The binder covers a surface of Morphogenesis protein 1, from an unclassified Caudoviricetes virus, that is built mostly of loops. Aromatic and aliphatic side chains lie there among acidic groups, small polar residues and accessible stretches of backbone. The binder is a helical miniprotein of 71 residues. All structures and effects on binding described here are predicted by computation, and none has been measured.

Target sequence: MKAGQKMNTDDGKYQVCLFPCDIINITQLSGPDSFSHCCGHPMDIIGISVRWPLYAPCDCHLIYQDSVGNTRGYQSDNEVATPSGIGYVCFSFTHDETPPSATKFKQGDLISHTGIAGQAYGDHCHLDQAKGQNKGLVSYGITCAMGNPCYALQDSAEPVDIWYINDTTVISTMGLTFKEYDGGSTPPTKRKKMKLMYYMKGWNMRYGRF

Starting binder sequence: QSLEEQIEKLLKQIQEAITEIGYGLQRIEYLKEQGDEEQVKKQLKKLAKVMKMLKKIVKKVVKAVKELEKQ

Modelled complex:
């Protein structure tokens, strides 16, 4: 998402939960064999340079924070549209050296930066996400190869189940396929599928369709 | 779990550690430019810890490769 971006479903009922950055550049995913992400589904994301800005994916409020990694955990104020359905979401940003003091944010507000606070060995954000309300940081009772105890959000969810993308530059997803928000309706999507097919076929298609 | 699978997992951890080191070096250069000598020292200590863990993983790969050669 871009700074200040607003997005609702076509019926106006729900905000669209957007990936909280104008680029996607994932450097580490989660998995049992991960160096530092051996539980849950958090991601390490980077910008083009240090202290890359991150934006509120939806209207949200603070539900927890700590000073160890400067983690700030949030919950959506309302149910939001995600690739996996309508619901409340929780998400957290870790490693910002200068976390905000505000406890409430509107969709598109500056909410964090990539950083090196805590157990970060390089400038990044440890981004985590979960479905539901009041999902806080919990121990999974395992230790990763880096020597860290593994903490993640309770019910940490796959990134592709939470984050829609829109107007986002993709640099590296490490094999994840994020869904672009296209208005949330299936019946009108026949026209959109036709456009996509023509774009994907490239210059071999006759001009005269979008 | 086969030795080949164990080696693949260790090589993934090495690649991730090398990536973390690369971004840590970028941050150290930024902090030097800002004149933040205290944070430079702190980040160098963090980097040294990552290098130590990387060395341990590399030793495990070398041991696994030697064991595989006996098969």
């Amino acid at each position: 998402m871009k700074a200040g971006q607003k997005m609702n479903t076509d019926d106006g009922k729900y905000q669209v939960c957007l990936f909280p950055c104008d680029i996607i550049n994932i450097t580490q995913l989660s998995g049992p064999d991960s160096f530092s992400h051996c539980c849950g589904h958090p991601m390490d994301i980077i910008g083009i340079s240090v202290r890359w800005p991150l934006y509120a994916p939806c209207d949200c409020h603070l539900i927890y924070q700590d000073s160890v990694g400067n983690t700030r955990g949030y919950q959506s104020d309302n149910e939001v549209a995600t690739p996996s359905g309508i619901g409340y979401v929780c998400f957290s940003f870790t490693h910002d050296e200068t976390p905000p003091s505000a406890t409430k944010f509107k969709q598109g507000d500056l909410i964090s930066h990539t950083g090196i606070a805590g157990q970060a060995y390089g400038d990044h954000c440890h981004l985590d996400q979960a479905k539901g309300q009041n999902k806080g940081l919990v121990s999974y009772g395992i230790t990763c190869a880096m020597g860290n105890p593994c903490y993640a959000l309770q019910d940490s969810a796959e990134p592709v189940d939470i984050w829609y993308i829109n107007d986002t530059t993709v640099i590296s997803t490490m094999g994840l396929t994020f869904k672009e928000y296209d208005g949330g309706s299936t019946p009108p999507t026949k026209r959109k599928k036709m456009k996509l097919m023509y774009y994907m076929k490239g210059w071999n298609m006759r001009y005269g369709r979008f | 779990q086969s030795l080949e699978e164990q080696i693949e997992k260790l090589l993934k951890q090495i690649q991730e550690a090398i990536t973390e080191i690369g971004y840590g070096l970028q941050r150290i250069e930024y902090l030097k430019e800002q004149g933040d000598e205290e944070q430079v020292k702190k980040q160098l200590k963090k980097l040294a810890k990552v290098m130590k863990m990387l060395k341990k993983i590399v030793k495990k790969v070398v041991k696994a490769v030697k064991e595989l050669e006996k098969q």

In the starting model, the binder's first helix runs from target D33 and F35, past T27 and D44, to target V50 and I116. Its second helix lies against target F35, Y121 and M146. Each variant is compared with the baseline, the best design up to that point, which is initially the starting binder.

## Variant 1: T19→I/R27→Y

Relative to the baseline, T19→I/R27→Y makes the binder a far better predicted partner for the target. Both positions are in the first helix. Binder R27 lies against target V50, I116 and D123 and forms salt bridges with E97 and D123. Tyrosine gives up the salt bridges but keeps the packing, and its ring may suit the nonpolar valine and isoleucine better than a charged group does. Binder I19, like the threonine before it, only grazes target T27.

Elsewhere, binder E20 gains a hydrogen bond to target Q28, and binder K46 gains one to the backbone of target A120. Position 27 shows the clearer local change, but the gain cannot be assigned to either edit alone. Both are carried forward.

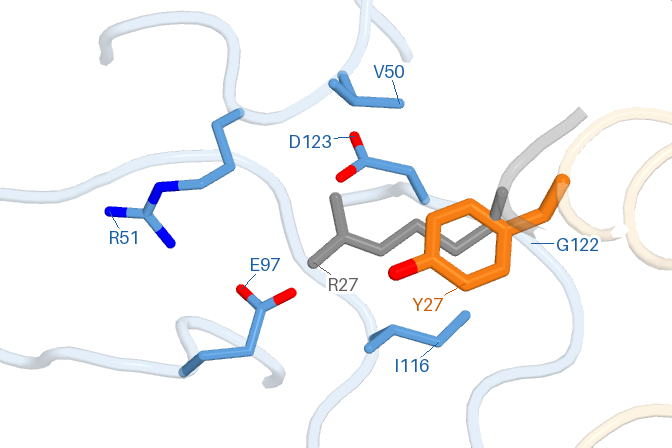
R27→Y beside target V50, E97, I116 and D123, with the old side chain in gray, the new one in orange and target residues in blue. These views use one predicted model apiece and draw its polar contacts as dashes; the description keeps to bonds found in a majority of the models.

## Variant 2: K46→Q

If K46→Q is introduced, the predicted result is a severe impairment of binding. From the second helix, binder K46 hydrogen-bonds to the backbone of target G118 and A120 while resting against Y121. With glutamine, the model no longer places the binder reliably. Lysine's long chain and charged tip are well suited to reaching backbone carbonyls, and the shorter, neutral amide probably cannot substitute. The baseline keeps K46.

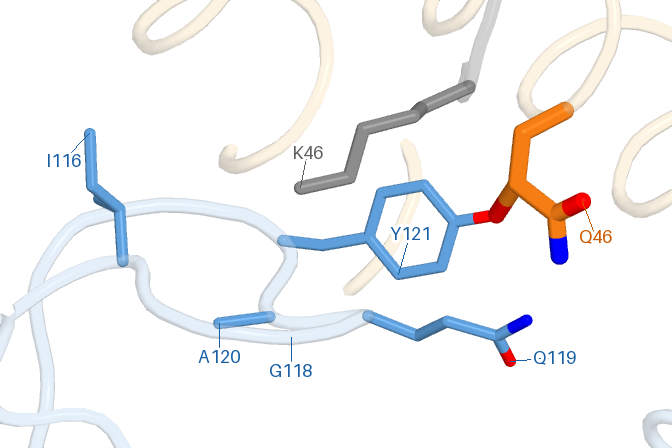
K46→Q next to target I116, G118, A120 and Y121.

## Variant 3: Q13→K/Y30→W

With Q13→K/Y30→W, the modelled association with the target deteriorates sharply. Binder Q13 hydrogen-bonds to the backbone of target D33 and touches F35 and A145, while binder Y30, farther along the first helix, meets target V50. The variant has no dependable bound structure, so its new contacts cannot be read. Lysine may fit poorly where the amide sat, or tryptophan may be too bulky, and the pair does not distinguish these possibilities. Neither edit is kept.

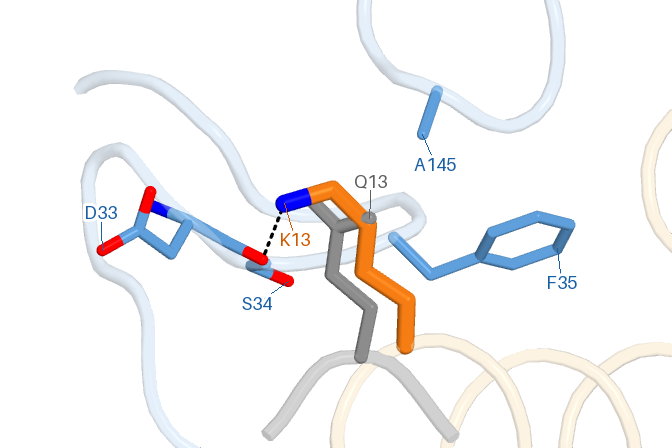
Q13→K among target D33, S34, F35 and A145.

## Variant 4: V50→I

If V50→I is engineered into the binder, the target is expected to find it an essentially unchanged partner. Binder V50, in the second helix, sits against the rings of target F35 and Y121, and isoleucine does the same. Binder Y27 also picks up a contact with target G122. The aromatic patch appears to accept either branched side chain without rewarding the extra carbon. Valine stays in the baseline.

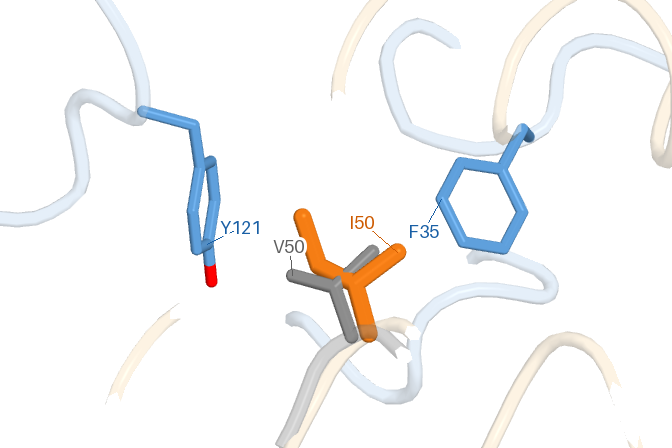
Binder V50→I beside target F35 and Y121.

## Variant 5: I19→S/E20→W

The I19→S/E20→W variant, set against the baseline, is predicted to bind far worse. Binder I19 has only a marginal contact with target T27, whereas binder E20 hydrogen-bonds to target Q28 and S36 and lies against F35. No trustworthy arrangement of the complex emerges for the variant. Tryptophan cannot accept hydrogen bonds as a carboxylate does, and it needs much more room. That is a plausible cause, although serine also favors a helix less than isoleucine and may contribute. Both edits are dropped.

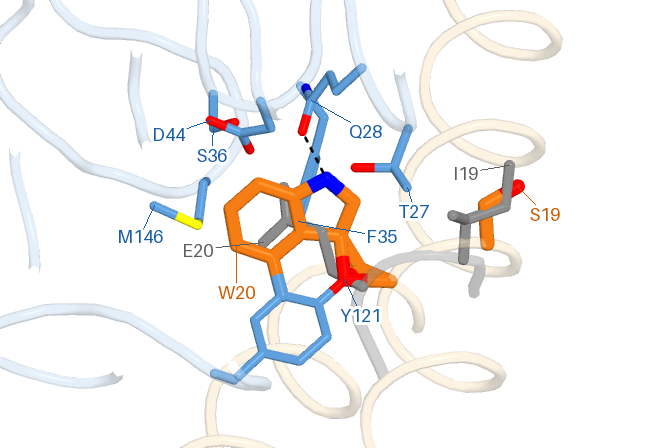
I19→S/E20→W near target T27, Q28, F35 and S36.

## Variant 6: L47→A/V50→I

L47→A/V50→I in the binder is expected to lower affinity for the target greatly. Both new side chains retain the partners of the old ones: target Y121 for position 47, and target F35 and Y121 for position 50. The changes appear in the first helix. Binder E20 loses its hydrogen bond to target Q28 and its contact with F35, and the backbone hydrogen bond to target Y121 passes from binder G24 to L25.

Because V50→I alone is about neutral, the evidence points to L47→A, at least in this combination. Leucine's bulk may support both target Y121 and the seating of the binder's helices. The baseline is unchanged.

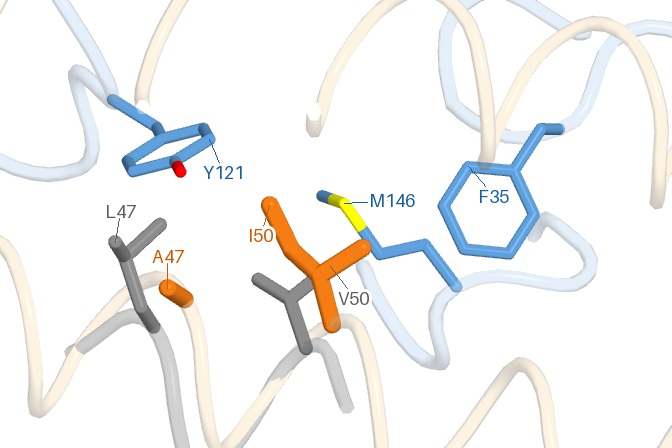
Binder L47→A/V50→I with target F35, Y121 and M146.

## Variant 7: E16→I/Y30→F

Relative to the baseline, E16→I/Y30→F makes the binder a much poorer partner in the predictions. Binder E16 hydrogen-bonds to target Q28, S34 and the backbone of F35, and binder Y30 touches target V50. The variant's position on the target is too uncertain to interpret. Isoleucine can make none of the glutamate's side-chain hydrogen bonds, whereas phenylalanine preserves the ring at position 30. Position 16 is thus the likelier cause, but neither edit is isolated, and variant 3 also alters Y30 and fares badly. Neither edit is retained.

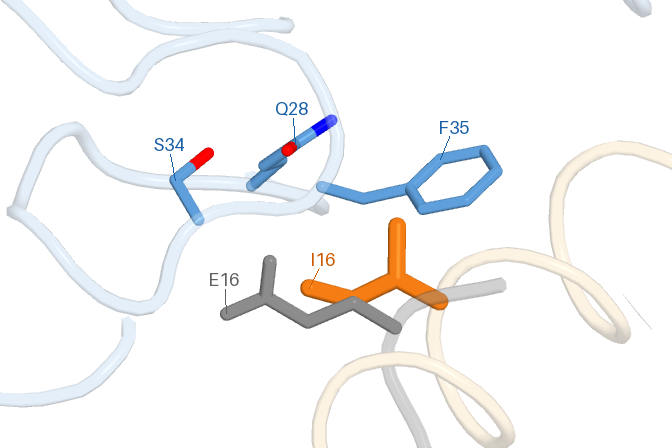
E16→I facing target Q28, S34 and F35.

## Variant 8: Y23→R

If Y23→R is introduced, the computed verdict for binding is a clear improvement. Binder Y23, midway along the first helix, simply rests on target T27 and I46. Arginine keeps the I46 contact and extends to target G122 and H124. It also forms a salt bridge with target D44 and hydrogen-bonds to T27 and the backbone of Y121. A long side chain with a positive, hydrogen-donating tip seems to satisfy polar groups that tyrosine leaves unused.

Binder E20 gains contact with target Y121, and binder Y27 with target G122. The improvement comes despite the loss of hydrogen bonds from binder E16 to target Q28 and from binder G24 to the Y121 backbone. R23 joins I19 and Y27 in the baseline.

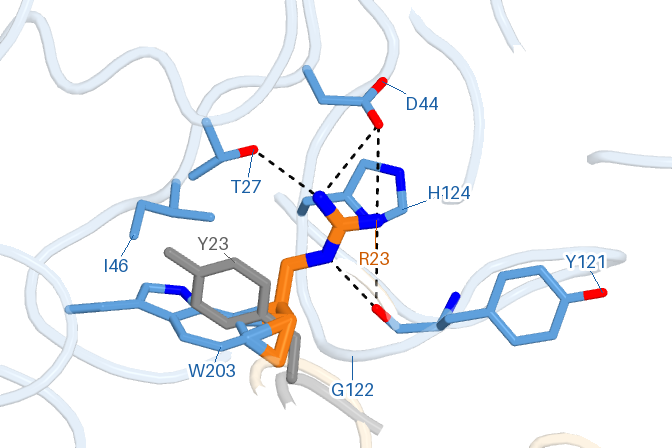
Y23→R among target T27, D44, I46, Y121, G122 and H124.

## Variant 9: K46→E/V50→Y

With K46→E/V50→Y, the predicted association weakens drastically. In this baseline, binder K46 hydrogen-bonds to the backbone of target I116, G118 and A120. Glutamate still touches target Y121 but loses those bonds, as expected for a carboxylate facing carbonyl oxygens. Tyrosine at binder position 50 keeps target Y121 but exchanges F35 for M146, and the whole binder shifts on the target. The result agrees with the sensitivity of K46 in variant 2, though the larger ring may add to the damage. Both edits are discarded.

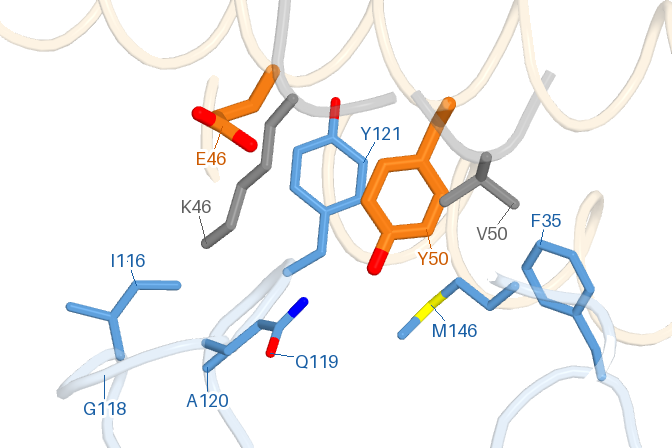
Binder K46→E/V50→Y with target F35, I116, G118, A120, Y121 and M146.

## Variant 10: G24→L/Q43→I

If G24→L/Q43→I is engineered into the binder, the target is predicted to find it a far looser partner. Binder G24 just brushes target Y121 and G122, and binder Q43 is similarly marginal at target I116 and A120. Leucine now presses against Y121 and isoleucine against I116, and binder K49 gains a hydrogen bond to target Y121.

However, binder Y27 loses target G122, binder L47 loses target Y121, and binder Q26 loses target Y207. One reading is that glycine lets the helix approach the Y121 loop closely and leucine wedges them apart, although Q43→I cannot be excluded. The baseline stands.

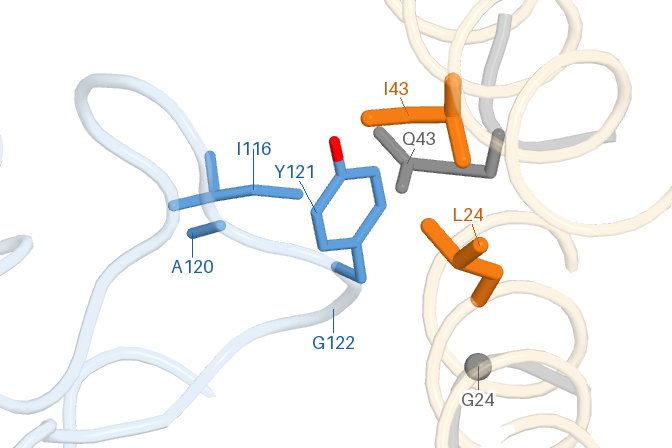
G24→L/Q43→I around target I116, A120, Y121 and G122.

## Variant 11: K12→R/Q26→V

The K12→R/Q26→V variant is judged about equivalent to the baseline in computed binding. Binder K12 has no persistent partner on the target, and arginine there forms a salt bridge with target D33. Binder Q26 lies against target W203 and Y207, contacts that the shorter valine does not maintain. The gain and the loss may cancel, or both may matter little. Neither edit is adopted.

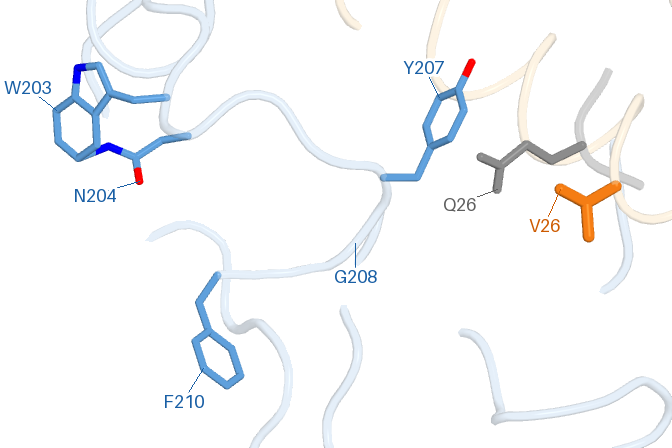
Q26→V near target W203 and Y207.

## Variant 12: R23→W/G24→T

R23→W/G24→T in the binder is expected to reduce affinity for the target severely. The model finds no convincing way to seat this variant. Tryptophan cannot reproduce the salt bridge from binder R23 to target D44, and it is unlikely to match the hydrogen bonds to target T27 and Y121. Threonine adds a branched side chain where binder G24 approaches target Y121 and G122. Either edit could account for the result, and both are set aside.

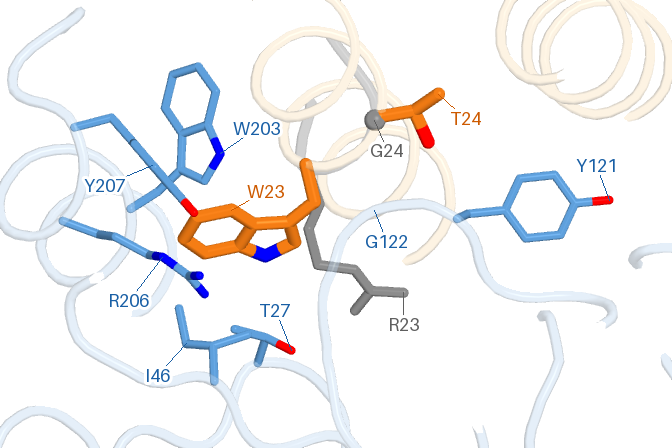
R23→W/G24→T beside target T27, I46, Y121 and G122.

## Variant 13: I18→Q

Relative to the baseline, I18→Q makes the binder a roughly equivalent partner by prediction. Neither isoleucine nor glutamine at this position in the first helix holds a lasting contact with the target. That probably explains why the change from nonpolar to polar has so little effect. The baseline retains I18.

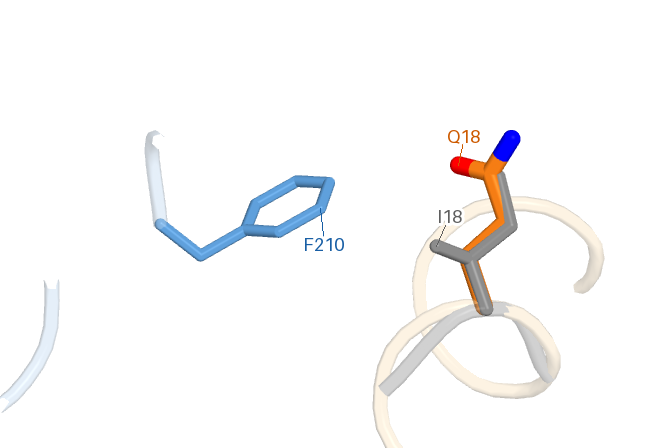
I18→Q shown with target F210.

## Variant 14: R23→H

If R23→H is introduced, the modelled outcome is a clear impairment of binding. Histidine touches only target T27, giving up the arginine's salt bridge to D44, its hydrogen bonds, and its contacts with I46, G122 and H124. The hydrogen bonds from binder E16 to target Q28 and from binder G24 to target Y121 return, but do not compensate. Like tyrosine, the short and mostly neutral histidine appears to lack the reach and charge that this site rewards. R23 remains.

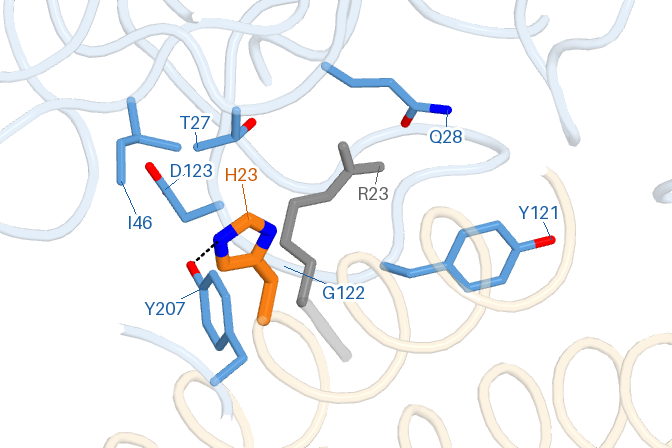
R23→H near target T27, I46, Y121 and G122.

## Variant 15: Q26→V

With Q26→V, the predicted association with the target holds at about the baseline level. As in variant 11, valine lets go of target W203 and Y207, here with no new salt bridge to offset the loss. These contacts therefore seem dispensable, and by inference K12→R adds little in the earlier pair. The edit is not carried forward.

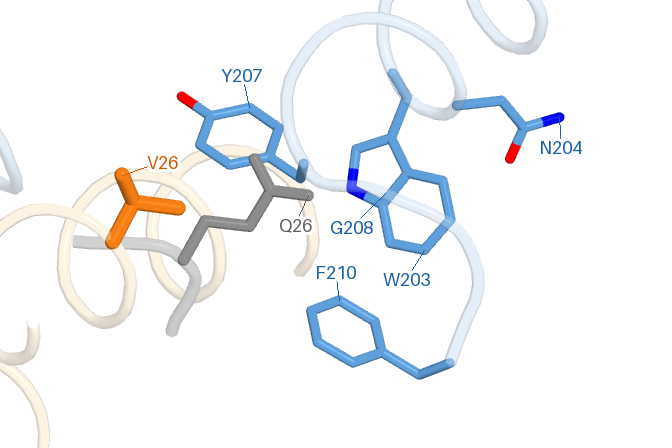
Q26→V alongside target W203, N204 and Y207.

## The resulting design and the target's preferences

The best design overall is variant 8, which carries T19→I/Y23→R/R27→Y. It is predicted to bind far better than the starting binder, and its interface is modelled with confidence.

Final binder sequence: QSLEEQIEKLLKQIQEAIIEIGRGLQYIEYLKEQGDEEQVKKQLKKLAKVMKMLKKIVKKVVKAVKELEKQ

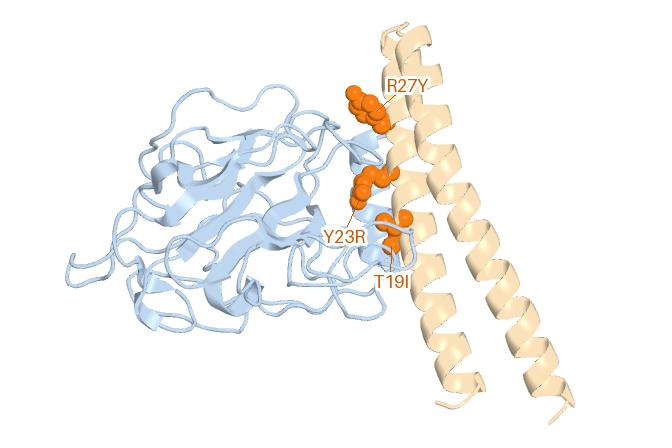
The whole final complex, with the target in pale blue, the binder in pale orange and the side chains that differ from the start as orange spheres.

The predictions favor long, positively charged side chains at binder positions 23 and 46, the best-supported preferences here. R23 reaches target D44, T27 and the Y121 backbone, while K46 engages the backbone of target I116, G118 and A120. They also favor tyrosine at position 27, against target V50 and I116, although its benefit is seen only together with I19.

Around target F35 and Y121, the models favor aliphatic side chains: leucine at binder position 47 and valine or isoleucine at 50. Binder M53 and I57 also cover target F35 but are untested. Binder Q13, E16 and E20 supply hydrogen bonds along the target loops bearing Q28 and D33 to S36. They are best preserved, as are the small G24 and the aromatic Y30, with the caveat that each is changed only in paired edits.

The predictions argue against shortening or neutralizing R23 or K46 and against trimming L47. More tentatively, they disfavor hydrophobic replacements for E16 or E20 and added bulk at position 24. Binder positions 12, 18 and 26 tolerate the substitutions tried, and extra contacts at the edge of the interface bring no evident gain.